# Side-chain changes in a minibinder against dihydroorotase

The target is dihydroorotase from Bacteroidota.

Target sequence: MKNNILNSVLLFFITAFMYSQSAASNFNVGDVFLIGTVKYNKYKYINFPRANFIIKKGGIANYKNIRGEKVVIIAIEEKNNGKHVATIKLSKPKKFFNSYKYVTVDVHQAIKNKELLRIQE

Starting binder sequence: SDEPYELLEAVVEELRAEAEALGIDAEDELEIRYMKVLYILNENPGNLSDEQVAEILAAFVAEFRAYLQQ

Modelled complex:
């Protein structure tokens, strides 16, 4: 099953990242979420870069300051196991930690675990 | 170990330099693909062999270089 990992990588890149469609999951490209507050500021389902690489790019590795920021989904891909992985960016024209424009997120788990919060009326 | 992540960062810097040398502004496309590879590495912490990491990075490089040729 080591080939399953390489197949996942190829499928992940082959899918058109500029196009996405609504899934049964009730979220779409263009949807805006809030980054929630999590215990110890340790996000499990939002795939933020590690602190040492943020610093290497001249960024500020402060995971507390990301709380409450608005993010927008710019692409959604469904993996072989049914997980939906989205690419998100900050809604404001700035980078995560002043260093990374995009991050990926396991959307279902992030919402379930309150790492992403829906914006209600 | 941070070795797969350090290799990923080195590959990203090389591909950025390749796009710049061609005069192609592909920073958004590079960063999106970088984050996809980072997701794969984070899903398999400590469980990827050196060969598997090399295969993942080679696929990333090949796909991005193909993008630059469009």
């Amino acid at each position: 099953m080591k080939n399953n990992i390489l197949n996942s990588v190829l499928l992940f890149f082959i899918t058109a990242f500029m196009y996405s469609q609504s899934a049964a999951s009730n979220f779409n490209v263009g949807d805006v979420f809030l980054i929630g507050t999590v215990k110890y500021n340790k996000y499990k389902y939002i795939n933020f870069p590690r602190a040492n690489f943020i610093i290497k790019k001249g960024g500020i590795a402060n995971y507390k300051n990301i709380r409450g920021e608005k993010v927008v989904i710019i692409a959604i891909e469904e993996k072989n196991n049914g997980k939906h992985v989205a690419t998100i960016k900050l809604s404001k024209p700035k980078k995560f930690f002043n260093s990374y424009k995009y991050v990926t997120v396991d959307v279902h788990q992030a919402i379930k675990n309150k790492e992403l919060l829906r914006i209600q009326e | 170990s941070d070795e797969p992540y350090e290799l990923l960062e080195a590959v990203v810097e090389e591909l950025r330099a390749e796009a710049e040398a061609l005069g192609i502004d592909a920073e958004d496309e590079l960063e999106i693909r970088y984050m996809k590879v980072l997701y794969i590495l984070n899903e398999n912490p400590g469980n990827l062999s050196d060969e598997q990491v090399a295969e993942i990075l080679a696929a990333f490089v090949a796909e991005f270089r193909a993008y630059l040729q469009q």

All structures and effects described here are computational predictions, untested by experiment.

## 1. Ser1 to Thr and Arg33 to Val

Compared with the starting design, the mutant carrying Ser1 to Thr and Arg33 to Val shows a loss of predicted affinity. The changes lie at the N-terminus and in helix 2, respectively. Neither binder is placed reliably on the target, so contacts offer no explanation.

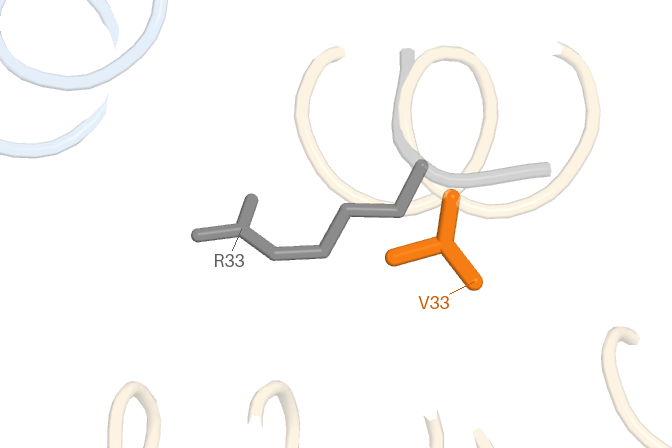
Arg33 to Val, with the old binder overlaid on the new pose; old side chains are gray, new ones orange and target residues blue, though none is near enough to appear here. These views use one predicted model apiece and draw its polar contacts as dashes; a bond that most other predictions lack is treated as absent in the text.

## 2. Tyr5 to Val and Asp28 to Trp

Here Tyr5 to Val and Asp28 to Trp are examined, and predicted binding is diminished. Helix 1 loses an aromatic ring while helix 2 gains one in place of an acid. The binding mode remains uncertain.

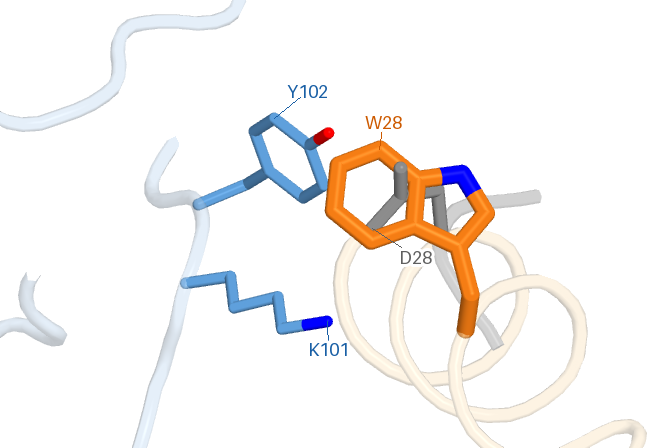
Asp28 to Trp, with target Lys101 and Tyr102.

## 3. Glu6 to Met and Lys36 to Leu

Changing Glu6 to Met and Lys36 to Leu is unfavorable for predicted binding. Hydrophobic side chains replace charges in helices 1 and 2, but no dependable interface emerges.

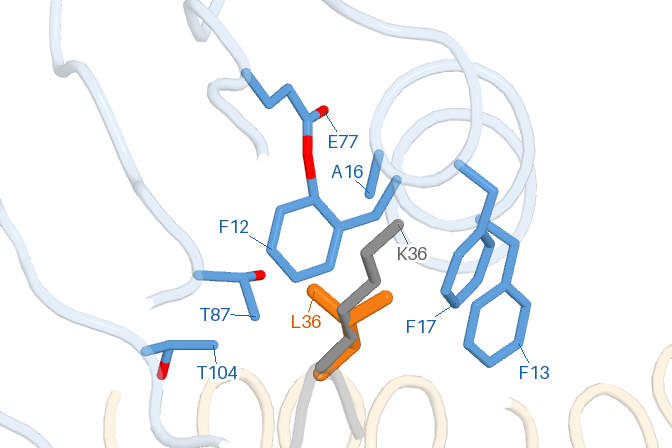
Lys36 to Leu, with target residues including Phe12, Phe13 and Glu77.

## 4. Lys36 to Arg and Ile56 to Val

The mutant carrying Lys36 to Arg and Ile56 to Val shows lower predicted affinity than the starting design. Both changes are conservative, preserving a charge in helix 2 and trimming a hydrophobic side chain in helix 3. The complex is too uncertain to interpret.

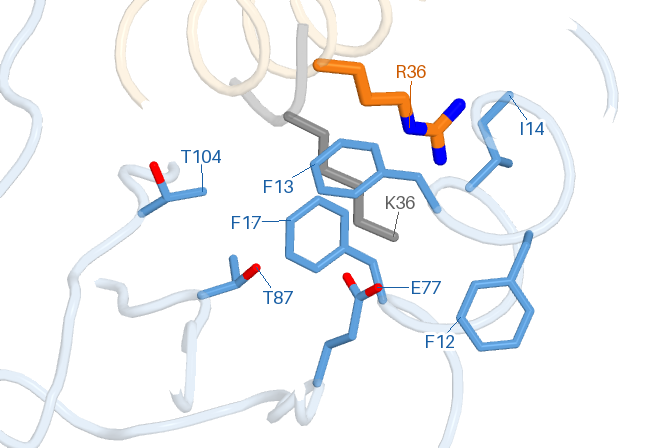
Lys36 to Arg, with target residues including Phe12, Phe13 and Glu77.

## 5. Arg16 to Ala and Asp28 to Phe

Next, Arg16 to Ala and Asp28 to Phe are examined, and modelled binding is weakened. Helices 1 and 2 each lose a charge, and the binder's placement stays unresolved. The starting design remains the running best.

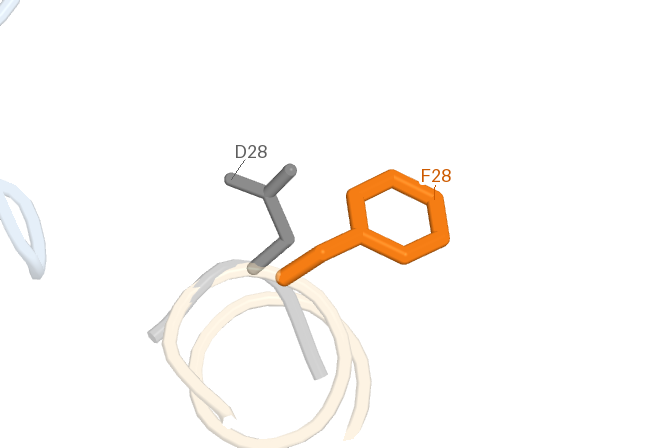
Asp28 to Phe, with the old binder overlaid on the new pose and no target residue near enough to draw.

## 6. Glu31 to Asp and Leu38 to Arg

Changing Glu31 to Asp and Leu38 to Arg, both in helix 2, is favorable for predicted binding. A defined interface appears: Asp31 rests against target Tyr102, and Arg38 grazes target Pro49, Arg50, Phe53 and Tyr100. Neither change can be credited alone, and both are carried forward.

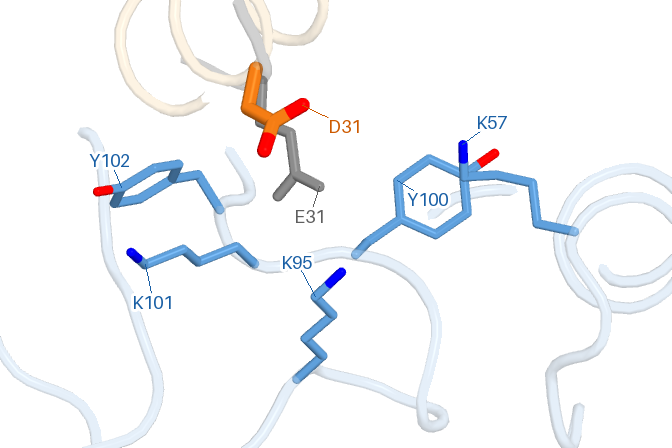
Glu31 to Asp, with target residues including Tyr100, Lys101 and Tyr102.

## 7. Arg16 to Asp

Compared with the running best, the binder carrying Arg16 to Asp loses predicted affinity. Arg16, in helix 1, lies near the similarly charged target Lys57, so an acid might seem better suited. Instead the binder's placement becomes uncertain, which this contact does not explain.

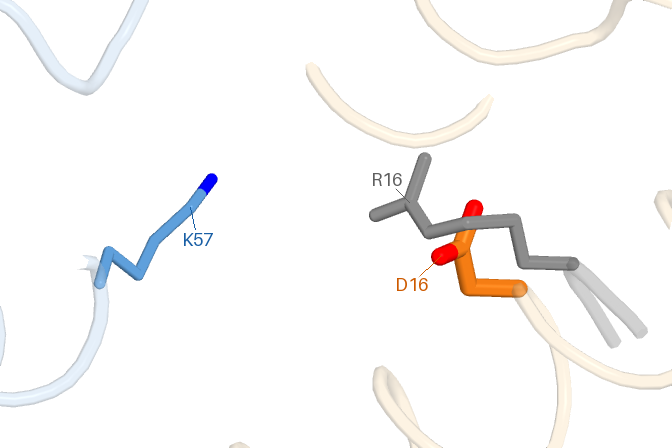
Arg16 to Asp, with target Lys57.

## 8. Tyr5 to Arg and Glu6 to Arg

Here Tyr5 to Arg and Glu6 to Arg are examined, and predicted binding is greatly diminished. In the running best, Tyr5 lies against target Arg50 and Phe53, while Glu6 forms a salt bridge with target Lys56. The mutant has no reliable placement, plausibly because helix 1 now presents positive charges to an already basic surface.

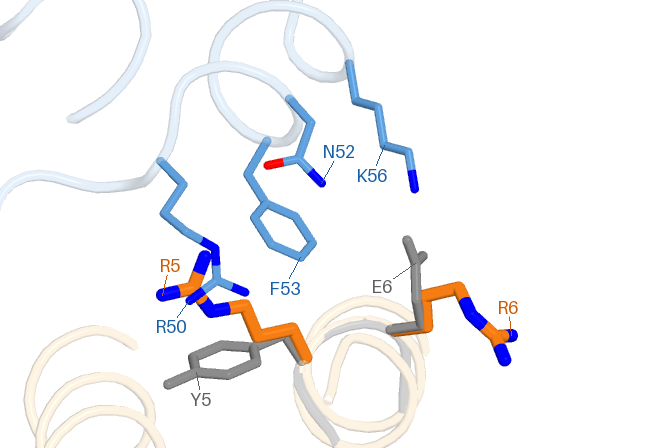
Tyr5 to Arg and Glu6 to Arg, overlaid on the earlier pose, with target Arg50, Asn52, Phe53 and Lys56.

## 9. Tyr34 to Lys

Tyr34 to Lys, in helix 2, is strongly favorable for predicted binding and is carried forward. Local contacts do not explain this: the tyrosine's hydrogen bond and packing with target Tyr100 give way to a positive charge near target Lys57. The benefit may arise elsewhere, since binder Glu6 now meets target Phe53 and binder Arg38 hydrogen-bonds to the backbone of target Asn47.

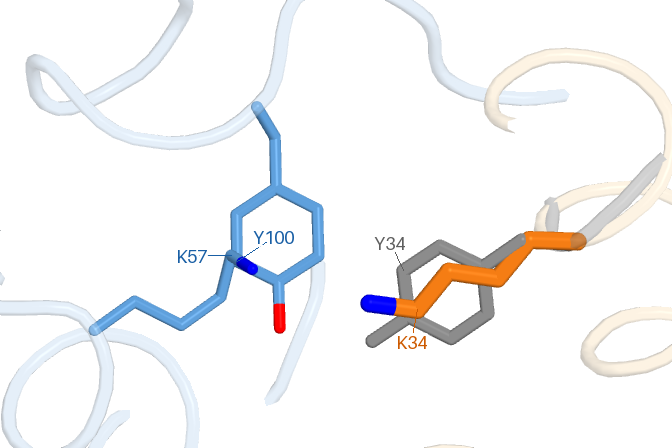
Tyr34 to Lys, with target Lys57 and Tyr100.

## 10. Ile32 to Lys and Ile40 to Leu

The mutant carrying Ile32 to Lys and Ile40 to Leu shows a large loss of predicted affinity, and its binding mode becomes uncertain. In helix 2 of the running best, Ile32 nestles against target Ile74, Thr87 and Tyr102, and Ile40 against target Val9 and Phe12. Burying a charge at position 32 is probably costly, although the altered branching at 40 may contribute.

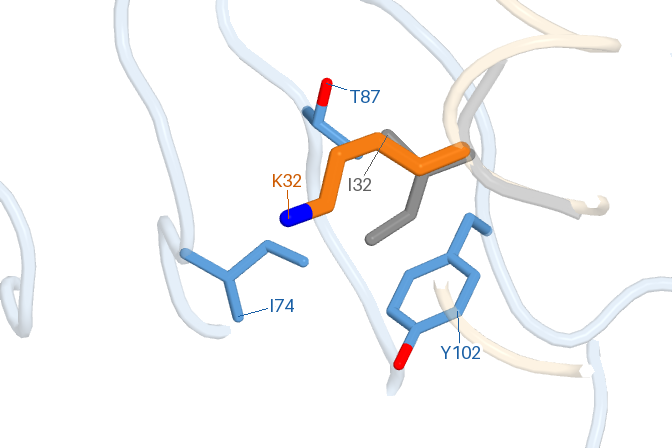
Ile32 to Lys, overlaid on the earlier pose, with target Ile74, Thr87 and Tyr102.

## 11. Glu43 to Gln

When Glu43 to Gln is examined, computed binding is sharply reduced. This loop glutamate forms a salt bridge with target Lys79, whereas glutamine only brushes target Lys83 and Asp106. Binder Ile32 and Tyr39 also lose some packing, and a new hydrogen bond from binder Glu9 to target Tyr100 does not compensate. Because size is nearly unchanged, the charge appears to be what matters.

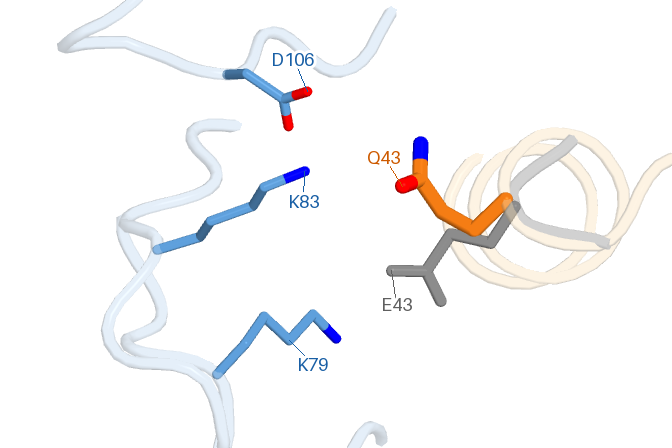
Glu43 to Gln, with target Lys79, Lys83 and Asp106.

## 12. Glu3 to Ala and Met35 to Gln

Changing Glu3 to Ala and Met35 to Gln is favorable for predicted binding, and both are retained. Position 3, in helix 1, has no persistent target contact in either form. In helix 2, Gln35 meets target Tyr100, Tyr102 and Val103 as methionine does, while binder Tyr39 loses contact with target Asp106. These contacts leave the gain unexplained.

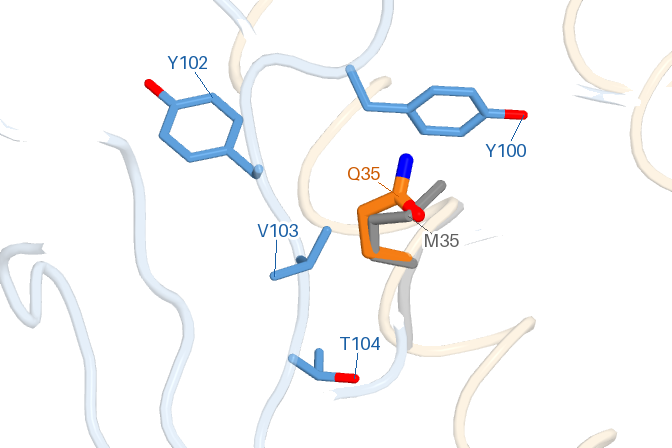
Met35 to Gln, with target Tyr100, Tyr102, Val103 and Thr104.

## 13. Arg38 to Gln

Compared with the running best, the binder carrying Arg38 to Gln shows far lower predicted affinity. Arginine hydrogen-bonds to the backbone of target Asn47 and Phe48 and lies against target Pro49; glutamine merely skims all three. Arginine's length and multiple hydrogen-bond donors probably let it engage this target loop.

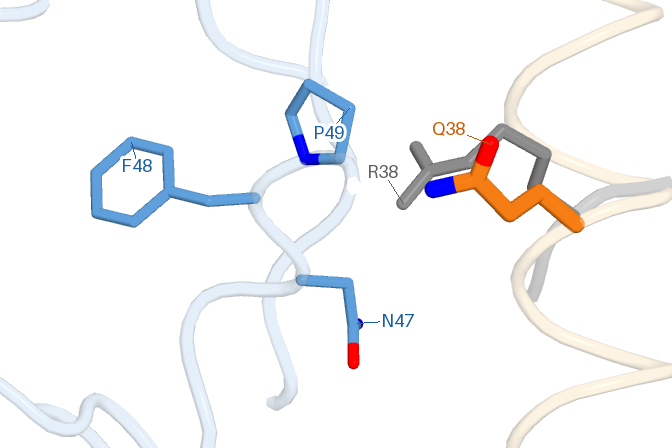
Arg38 to Gln, with target Asn47, Phe48 and Pro49.

## 14. Pro45 to Glu and Leu48 to Tyr

Here the loop changes Pro45 to Glu and Leu48 to Tyr are examined. Predicted binding is enhanced, and both are kept. Neither residue at position 45 steadily touches the target, and Tyr48 preserves leucine's contact with target Ile5. Elsewhere, binder Glu9 gains a salt bridge with target Lys57 and binder Glu63 meets target Leu10, although Arg38 loses its hydrogen bond to target Phe48. The pair may act indirectly, by adjusting how the binder sits.

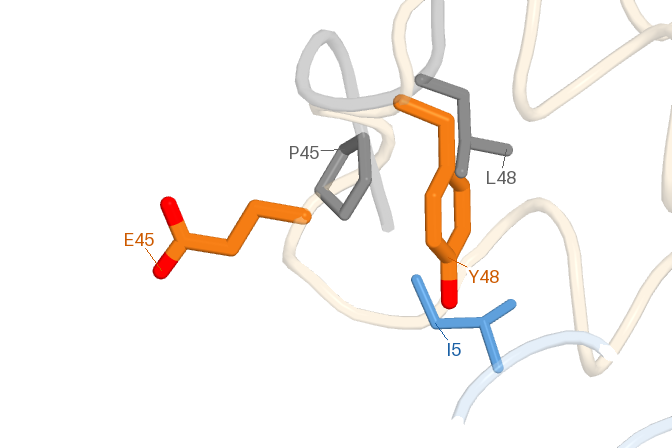
Leu48 to Tyr and Pro45 to Glu, with target Ile5.

## 15. Arg38 to Val and Glu63 to Val

Changing Arg38 to Val and Glu63 to Val is strongly unfavorable for predicted binding. Val38 loses arginine's contacts with target Asn47 and Pro49, while Val63, in helix 3, keeps target Phe13 but loses Leu10. Contacts also shift at binder Gln35, Lys36 and Tyr39. The result fits a need for arginine at 38, though the two effects are not separated.

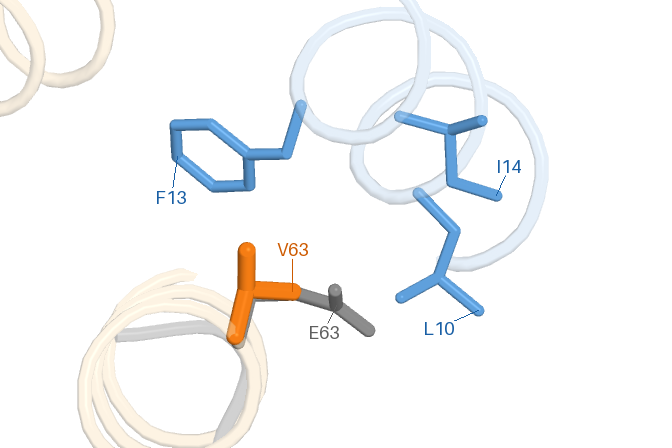
Glu63 to Val, with target Leu10, Phe13 and Ile14.

## 16. Gln35 to Met and Arg38 to Leu

The mutant reverting Gln35 to Met and Arg38 to Leu shows a large loss of predicted affinity. Met35 adds contact with target Pro49, but the Leu38 side chain cannot hydrogen-bond to target Asn47, and the salt bridge between binder Glu9 and target Lys57 disappears. Hydrophobic contact seems a poor substitute for these polar interactions.

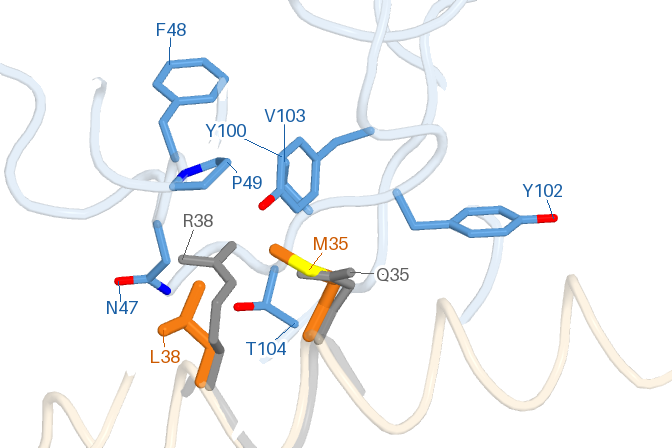
Gln35 to Met and Arg38 to Leu, with target residues including Asn47, Pro49, Tyr100 and Tyr102.

## 17. Asp2 to Tyr and Ile32 to His

Here Asp2 to Tyr and Ile32 to His are examined, and predicted binding is greatly diminished. In helix 1 of the running best, Asp2 forms a salt bridge with target Arg50, hydrogen-bonds to target Asn52 and touches target Phe53. Ile32 sits against target Thr87 and Tyr102. Losing either the acid or the aliphatic side chain could explain why the mutant has no dependable placement.

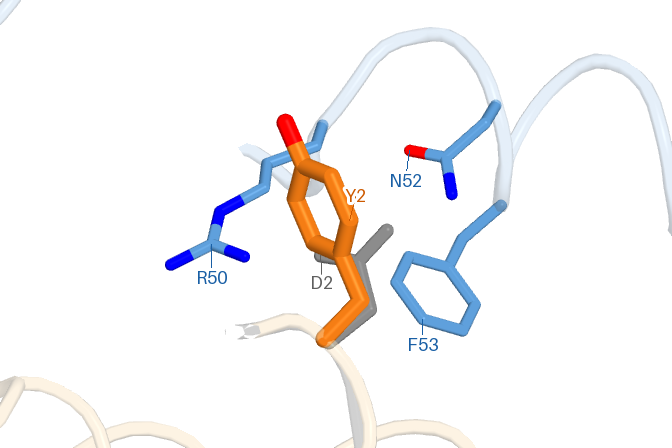
Asp2 to Tyr, overlaid on the earlier pose, with target Arg50, Asn52 and Phe53.

## The resulting design and the target's preferences

The overall best is mutant 14, whose predicted binding far exceeds that of the starting design. It carries Glu3 to Ala, Glu31 to Asp, Tyr34 to Lys, Met35 to Gln, Leu38 to Arg, Pro45 to Glu and Leu48 to Tyr.

Final sequence: SDAPYELLEAVVEELRAEAEALGIDAEDELDIRKQKVRYILNENEGNYSDEQVAEILAAFVAEFRAYLQQ

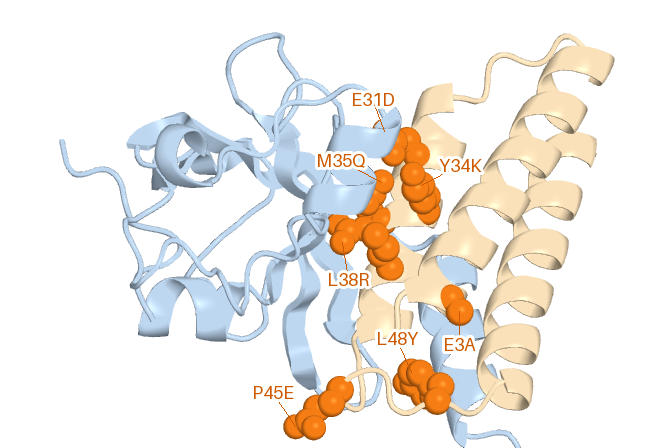
The final complex, with the target pale blue, the binder pale orange and the changed side chains as orange spheres.

The predictions favor an interface centered on helix 2 and the following loop. Single changes support arginine at binder position 38, reaching the target backbone at Asn47, and glutamate at 43, paired with target Lys79. They also favor lysine over tyrosine at 34 and arginine over aspartate at 16, preferences that nearby charges do not explain.

Paired changes suggest, less directly, an aliphatic residue at binder position 32, with Asp31 and Gln35 beside it against target Tyr102. In helix 1, they suggest keeping acids at 2 and 6 and an aromatic ring at 5, facing the basic target surface around Phe53. The modelled complex also places binder Val37, Tyr39, Ile40, Tyr48, Ile56 and Phe60 along the hydrophobic target helix bearing Ile5, Val9, Phe12 and Phe13, although none is varied alone.

The predictions disfavor shorter, uncharged residues at binder position 38 and neutralizing 43. More tentatively, they argue against arginines at 5 and 6 and polar or charged side chains at 32.